# Designing a minibinder for a bacterial DUF1203 domain-containing protein

Target sequence: MPLRYVPMSADDARRMREGEPDAYGNAPERQISDGSGVPCRHCLDYVEAGAPYLIFALRPFSSMQPYAETGPVFMHAEVCPAHDGKSLPPILVSRDNYLLRGYSDDERIVYGTGDVVARDDLETRAKELLARSDVAAVHVRSTRYNCYQCRIVGA

Starting binder sequence: MDEKYNLNKPYSEFTLKIKGPSGEIYSVIVQTYVRKGDILISITVFNSEGKIVAHLYEELEGVKTAEQLKNKILERAEELIKIYDLGNKEYFFD

In silico complex, binder last:
Amino acid sequence: MPLRYVPMSADDARRMREGEPDAYGNAPERQISDGSGVPCRHCLDYVEAGAPYLIFALRPFSSMQPYAETGPVFMHAEVCPAHDGKSLPPILVSRDNYLLRGYSDDERIVYGTGDVVARDDLETRAKELLARSDVAAVHVRSTRYNCYQCRIVGA
Amino acid sequence: MDEKYNLNKPYSEFTLKIKGPSGEIYSVIVQTYVRKGDILISITVFNSEGKIVAHLYEELEGVKTAEQLKNKILERAEELIKIYDLGNKEYFFD
């Protein structure tokens, strides 16, 4: 089964760049990257040194649900292209391991799907999880701070 | 007991105010997710200027009572704040 990597939408990215309130009702913070690991959730690549980026709280779910985890993410402050959805994103190959977690079609955590995987096993594990009838999406999170990186679905 | 820490609610979200070692007051938004034998917490720390400075999302082990949940949340939040407040102010999220 082919995978699709789903970034923050262009509409959501635009709203944050325009200073609209984030998931906690706060304006996004603007900073300048020093090049030391600022993963953008729209292009799914790193913000280069000297480029501006935004910090804001993201709830990566279509509705306000009791299980909808919310937390901080980074994104380019200037317009960047959305990730193409097909290639393995640069932010998903830069670390030794990642946390995957499966979600149902009504966006609830699927029990027993949480897994820490080596980066070389990420795609294989995501395919295994998405082969389950009760898993509609897989979220990828960092293992150090457990911050949301992107969503994976079957193409 | 305190409804913030009710283990029979599948989801709670609330804010704490915690003073760091420097005297700075931090705001901490906590989300708890309680599911059949699993307790997950999300902690997001804001400094006194309202900026996000730290985040933690953790599956808790050994928590069976509201008091244990409260103590674990405070332990984690205070640890994040202590490291950030005493350190070089490096972001604790990615």

All structures and binding outcomes here come from computed models of the complex, not from measurements.

## The binder's strands and C-terminal tail

Could Tyr33→Phe + Phe92→Trp cost the binder some of its predicted grip? Tyr33 touches target Tyr67 and Glu69, hydrogen-bonding to the latter's backbone, while Phe92 rests on target Tyr145.

Prediction: No, the grip tightens, and this variant becomes the parent sequence. Phe33 gives up the hydrogen bond but adds target Ala68, and Trp92 keeps the same partner. Better packing may explain the gain, though neither substitution can be credited alone.

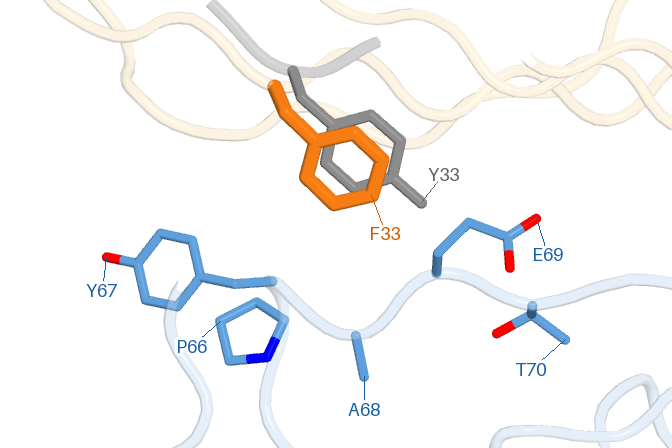
Tyr33→Phe, with the old side chain gray, the new one orange and target Pro66 to Thr70 blue. Only one of the repeated predictions is pictured each time, with dashes for its possible hydrogen bonds; only those that persist from model to model count as bonds in the text.

Binder Trp92 lies against target Tyr145. Is modelled binding up, down or flat after Trp92→Leu?

Prediction: Up, by a large margin, and the substitution is kept. Leu92 meets the same tyrosine, so the contacts offer little explanation. A compact aliphatic group may simply fit better than a bulky ring.

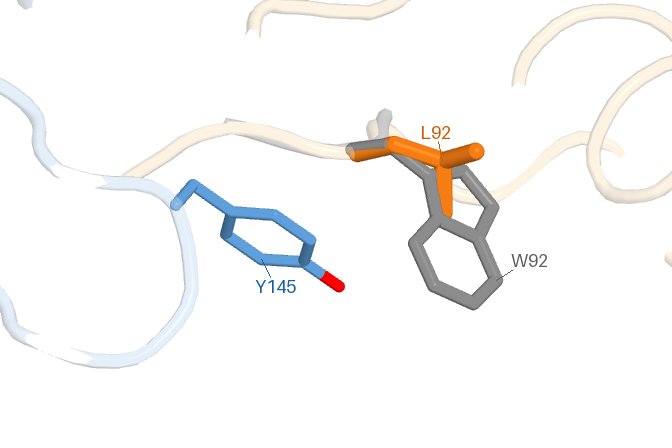
Trp92→Leu beside target Tyr145.

Is this binder improved by Thr44→Met + Phe46→Val? Both original residues only graze the target around its Tyr24.

Prediction: It appears not; binding worsens, and the parent sequence stands. Met44 packs against target Tyr24, Ala57, Gly71 and Pro72, but Val46 has no lasting contact, and binder Gln31 loses a hydrogen bond to target Thr70. The longer methionine may disturb its neighbors.

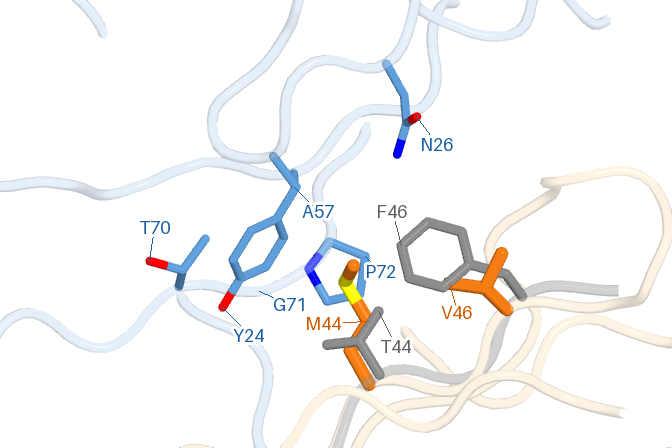
Thr44→Met + Phe46→Val near target Tyr24, Ala57 and Pro72.

What does Arg35→Asp + His55→Tyr do to the computed strength of the complex? Arg35 touches target Tyr67, while His55 hydrogen-bonds to target Glu69 and contacts Pro72 and Cys147.

Prediction: It strengthens it, and both substitutions join the parent sequence. Asp35 meets target Tyr111, while Tyr55 covers target Gly71, Pro72 and Cys147 and hydrogen-bonds to Arg141. Tyrosine's longer reach plausibly helps, but its effect is not isolated.

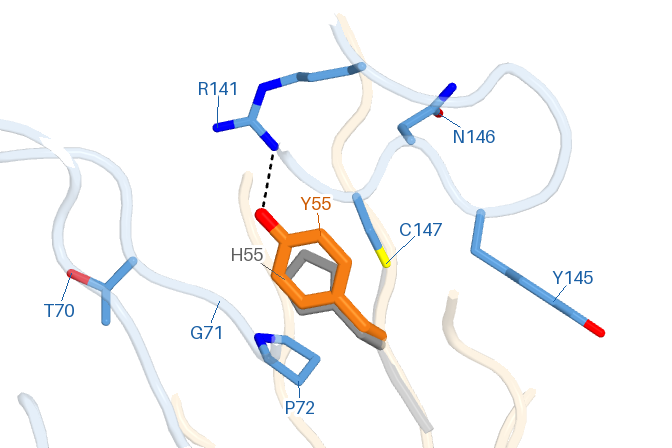
His55→Tyr among target Gly71, Pro72, Arg141 and Cys147.

## Polar contacts and the area around target Tyr145

Binder Gln31 hydrogen-bonds to target Ala68 and Thr70, and binder Asp94 forms a salt bridge with target Arg95. Is the Gln31→Tyr + Asp94→Glu variant expected to be a stronger binder than the parent sequence, or a weaker one?

Prediction: A much weaker one, so it is dropped. Glu94 preserves the salt bridge, whereas Tyr31 hardly reaches the target. Losing glutamine's hydrogen bonds is the likelier cause.

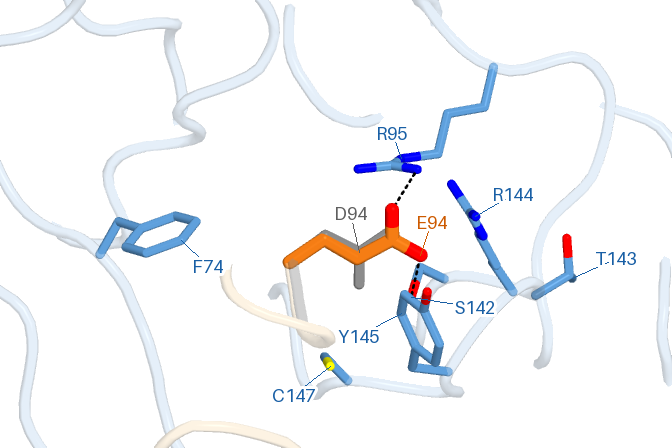
Asp94→Glu near target Arg95, Ser142 and Tyr145.

Binder Glu13 brushes target Tyr24, while binder Tyr57 packs broadly and hydrogen-bonds to target Arg101 and Tyr103. What is the verdict on Glu13→Phe + Tyr57→Glu: tighter, looser or the same predicted binding?

Prediction: About the same, and neither is kept. Phe13 settles on target Tyr24, and Glu57 forms salt bridges with target Arg101 and Arg141. Lost ring packing and repulsion from target Glu69 may cancel these gains.

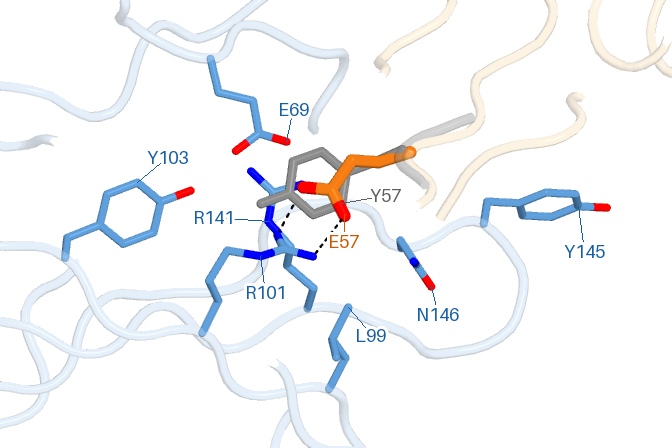
Tyr57→Glu among target Glu69, Arg101 and Arg141.

Binder Leu92 sits against target Tyr145. Could Leu92→Tyr cost the binder some of its modelled grip?

Prediction: Yes, the grip loosens, so leucine stays. Tyr92 retains the contact, suggesting that here tyrosine, like tryptophan, fits less well than a smaller, nonaromatic side chain.

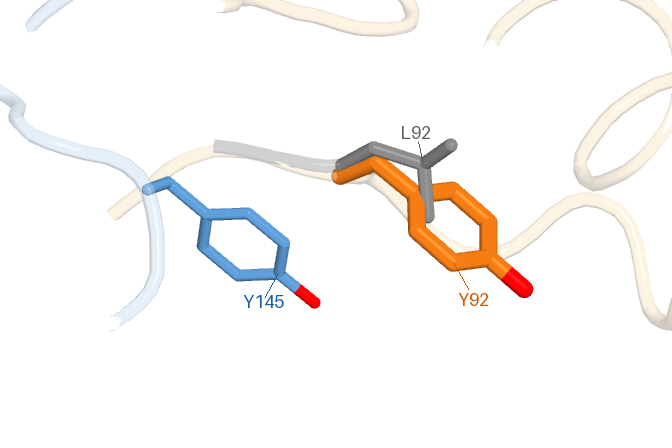
Leu92→Tyr beside target Tyr145.

Binder Ser42 hydrogen-bonds to the backbone of target Thr70, and binder Tyr91 to the target's Glu29 and Gln31. Is computed binding up, down or flat after Ser42→Lys + Tyr91→Met?

Prediction: Sharply down, and the variant is discarded. No reliable arrangement of the complex emerges, so new contacts cannot be described. Lysine may crowd the serine's site, and methionine lacks tyrosine's hydroxyl; either could be responsible.

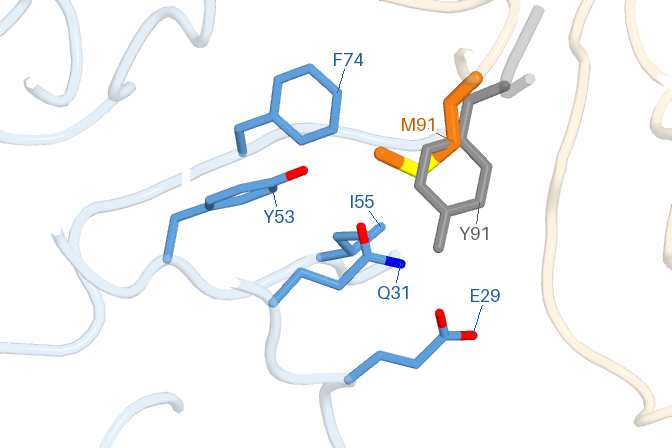
Tyr91→Met near target Glu29, Gln31 and Ile55.

## Aromatic and acidic residues at the interface

Is this binder improved by Phe33→Glu? The phenylalanine ring contacts target Ala68, Glu69 and Ile109.

Prediction: It appears not; binding worsens, and Phe33 remains. Glu33 touches only target Tyr67. A carboxylate probably suits neither the target's nonpolar Ile109 nor its acidic Glu69.

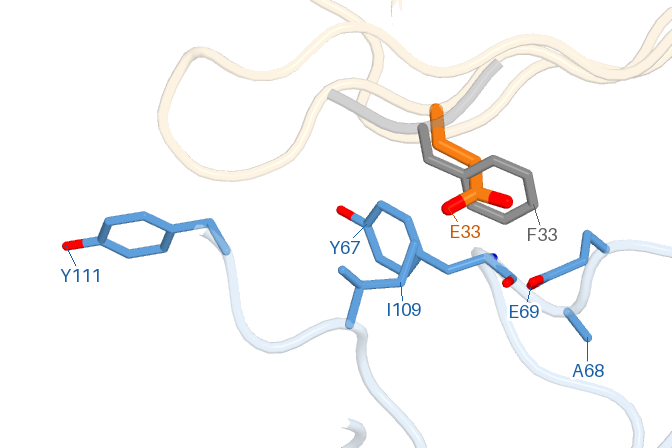
Phe33→Glu near target Tyr67, Glu69 and Ile109.

Binder Phe93 nestles against target Ile55, Pro72 and Phe74. What does Phe93→Asn do to the predicted strength of the complex?

Prediction: It weakens it greatly and is rejected. Asn93 touches just target Phe74 and Cys147, and binder Tyr91 loses both hydrogen bonds. This hydrophobic patch seems to need a ring, which may also steady the surrounding tail.

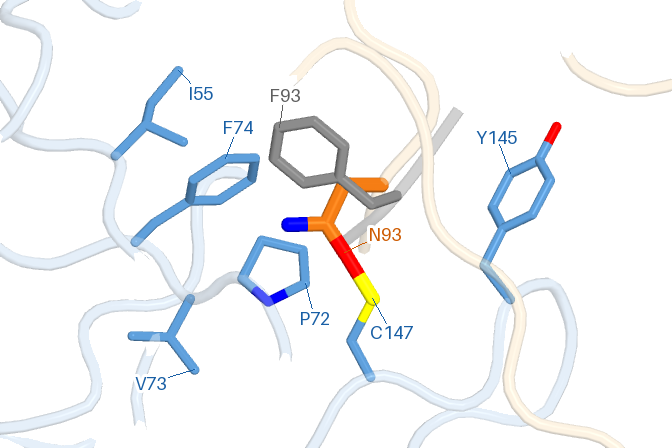
Phe93→Asn among target Ile55, Pro72 and Phe74.

Binder Asp35 leans on target Tyr111. Is the Asp35→Met variant modelled as a stronger binder than the parent sequence, or a weaker one?

Prediction: Neither; it binds about equally and is not retained. Met35 reaches target Ile109 as binder Phe33 loses it, perhaps an even trade.

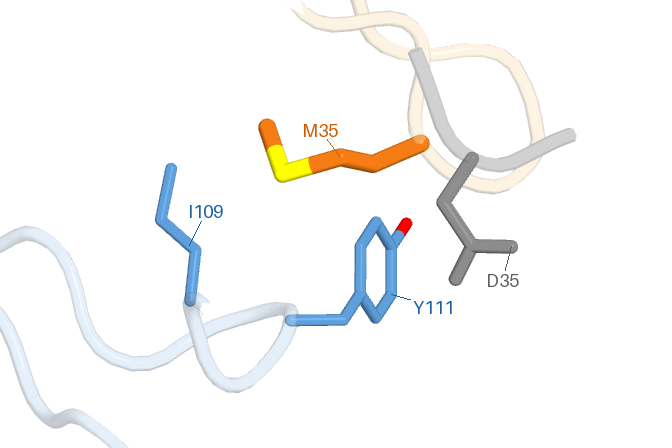
Asp35→Met beside target Ile109 and Tyr111.

Binder Asp94 pairs with target Arg95 and hydrogen-bonds to target Arg41 and Ser142. Does Asp94→Asn give tighter, looser or the same computed binding?

Prediction: Much the same, so aspartate stays. Asn94 keeps both hydrogen bonds without the salt bridge, suggesting that the charge is dispensable.

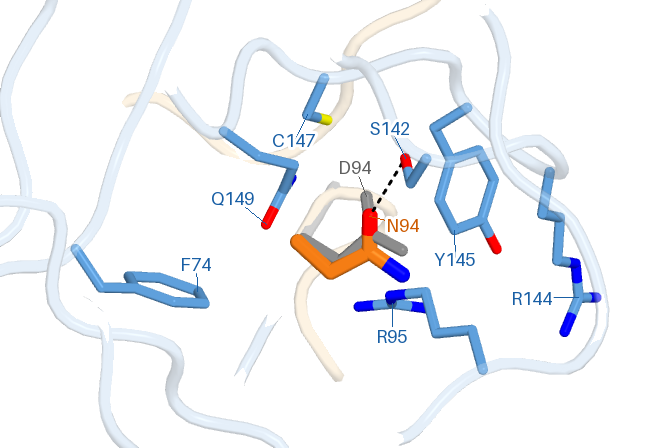
Asp94→Asn near target Arg95 and Ser142.

Binder Asp38 touches target Tyr111. Could Asp38→Tyr cost the binder some of its expected grip?

Prediction: No, the grip stays roughly as before, and the parent sequence is unchanged. Tyr38 meets the same target residue, and its ring apparently brings no net benefit.

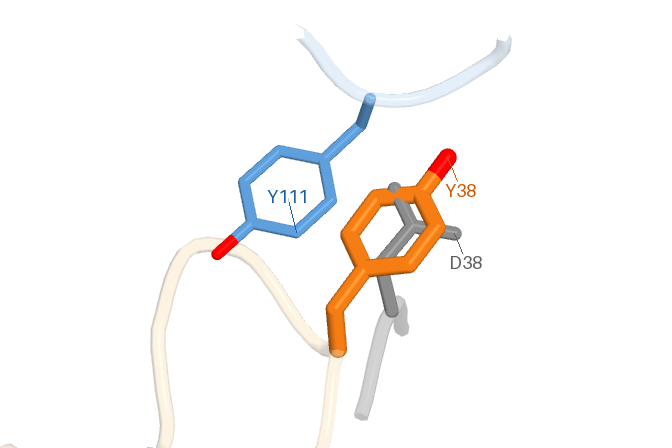
Asp38→Tyr beside target Tyr111.

## The sheet face and the binder's tip

Binder Phe33 contacts target Ala68, Glu69 and Ile109, while binder Leu40 lies along target Arg101. Is predicted binding up, down or flat after Phe33→Leu + Leu40→Ser?

Prediction: Down, and the pair is dropped. Leu33 shifts to target Pro66 and Tyr67, and Ser40 finds no consistent partner. Shrinking both side chains probably leaves this area underpacked.

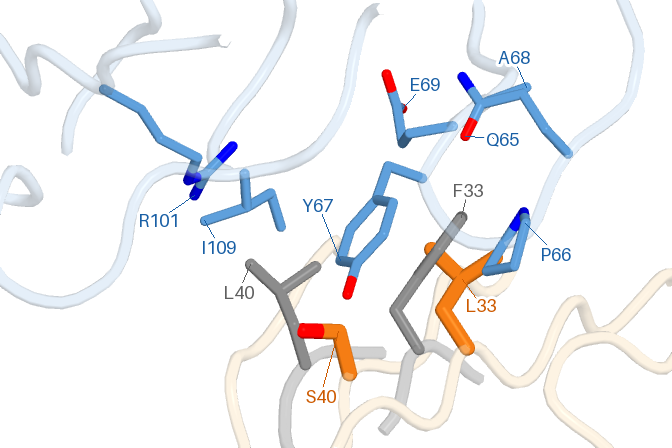
Phe33→Leu + Leu40→Ser near target Tyr67, Arg101 and Ile109.

Is this binder improved by Gln31→Phe + Lys51→Arg? Binder Gln31 hydrogen-bonds to target Ala68 and Thr70, and binder Lys51 touches target Glu29.

Prediction: It appears not; binding worsens, and neither is kept. Arg51 gains a salt bridge to target Glu29, but Phe31 merely skims the surface. As with tyrosine, a ring seems unable to replace glutamine's amide.

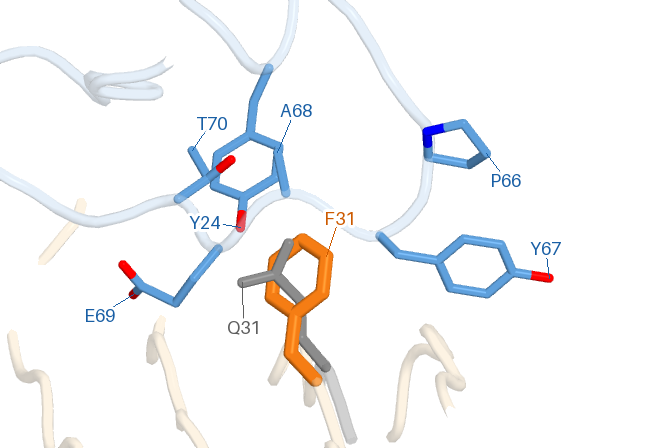
Gln31→Phe near target Ala68, Glu69 and Thr70.

Binder Thr44 touches target Tyr24, and binder Phe93 covers target Ile55, Pro72 and Phe74. What does Thr44→Met + Phe93→Trp do to the modelled strength of the complex?

Prediction: It weakens it, so the parent sequence stands. Both larger residues touch more of the target, yet binder Tyr55 and Tyr91 each lose a hydrogen bond. Extra bulk may displace these polar partners. Both variants containing Met44 fare worse, though neither tests it alone.

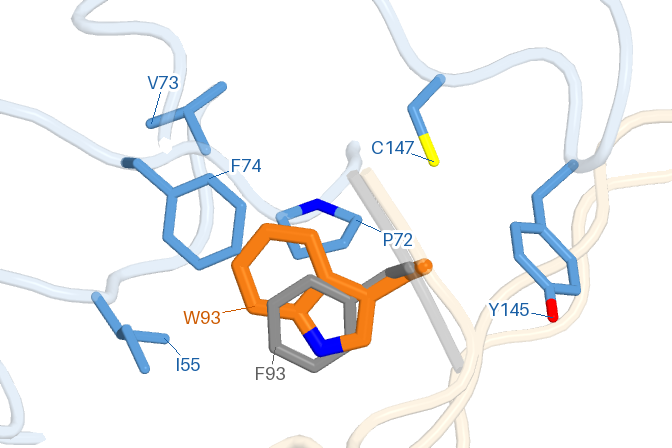
Phe93→Trp among target Ile55, Pro72, Val73 and Phe74.

Binder Leu56 only grazes target Tyr145 and Asn146, while binder Leu92 rests on that tyrosine. Is the Leu56→Trp + Leu92→Trp variant expected to be a stronger binder than the parent sequence, or a weaker one?

Prediction: A weaker one, and it is set aside. Trp56 makes no stable contact, and Trp92 stays on target Tyr145. Undoing the favorable leucine at position 92 could account for the decline.

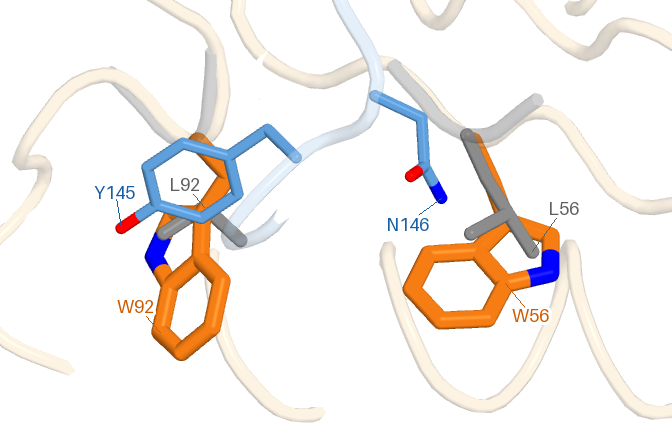
Leu56→Trp + Leu92→Trp near target Tyr145 and Asn146.

Binder Asp94 engages target Arg95, Ser142 and Tyr145, and its backbone bonds to target Arg41. What is the verdict on Asp94→Ile: tighter, looser or the same predicted binding?

Prediction: About the same, and it is not carried forward. Ile94 packs against target Pro39 and Arg95 and keeps the backbone bond, which may matter more than the side chain.

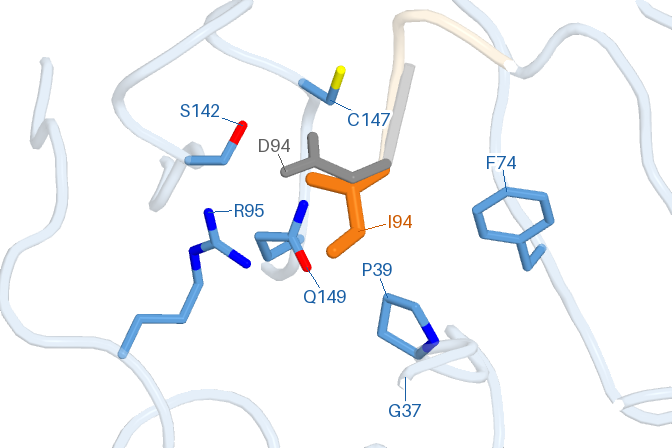
Asp94→Ile near target Pro39, Arg95 and Ser142.

## The whole interface

The best variant carries Tyr33→Phe + Arg35→Asp + His55→Tyr + Phe92→Leu and is predicted to bind far better than the start.

Its sequence: MDEKYNLNKPYSEFTLKIKGPSGEIYSVIVQTFVDKGDILISITVFNSEGKIVAYLYEELEGVKTAEQLKNKILERAEELIKIYDLGNKEYLFD

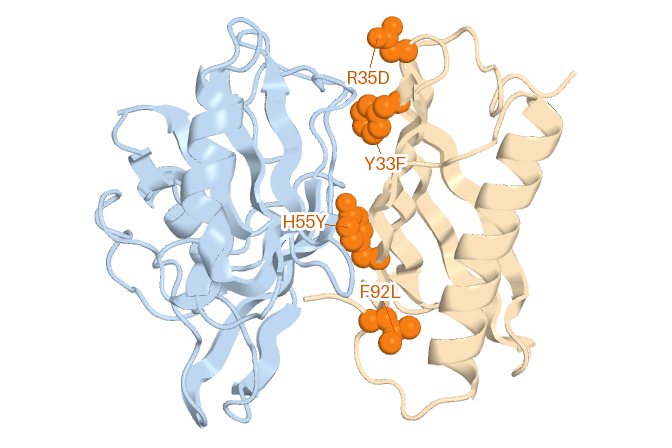
The final complex, with the target pale blue, the binder pale orange and side chains that differ from the start as orange spheres.

The predictions favor a binder whose strands combine hydrogen bonds with well-fitted rings. Binder Gln31, and probably the small Ser42, supply polar partners for the target backbone around Thr70. Binder Phe33 and Leu40 provide nonpolar packing, and Tyr55 reaches target Arg141. In the binder's tail, the models favor compact leucine at 92 and phenylalanine at 93, with a likely role for the hydroxyl of Tyr91. Positions 35, 38 and 94 appear more tolerant.

The same predictions argue against rings at 31, large aromatics at 92, an acid at 33 and a small polar residue at 93. Long side chains at 42 and 44 also look unfavorable, although that evidence comes only from paired substitutions.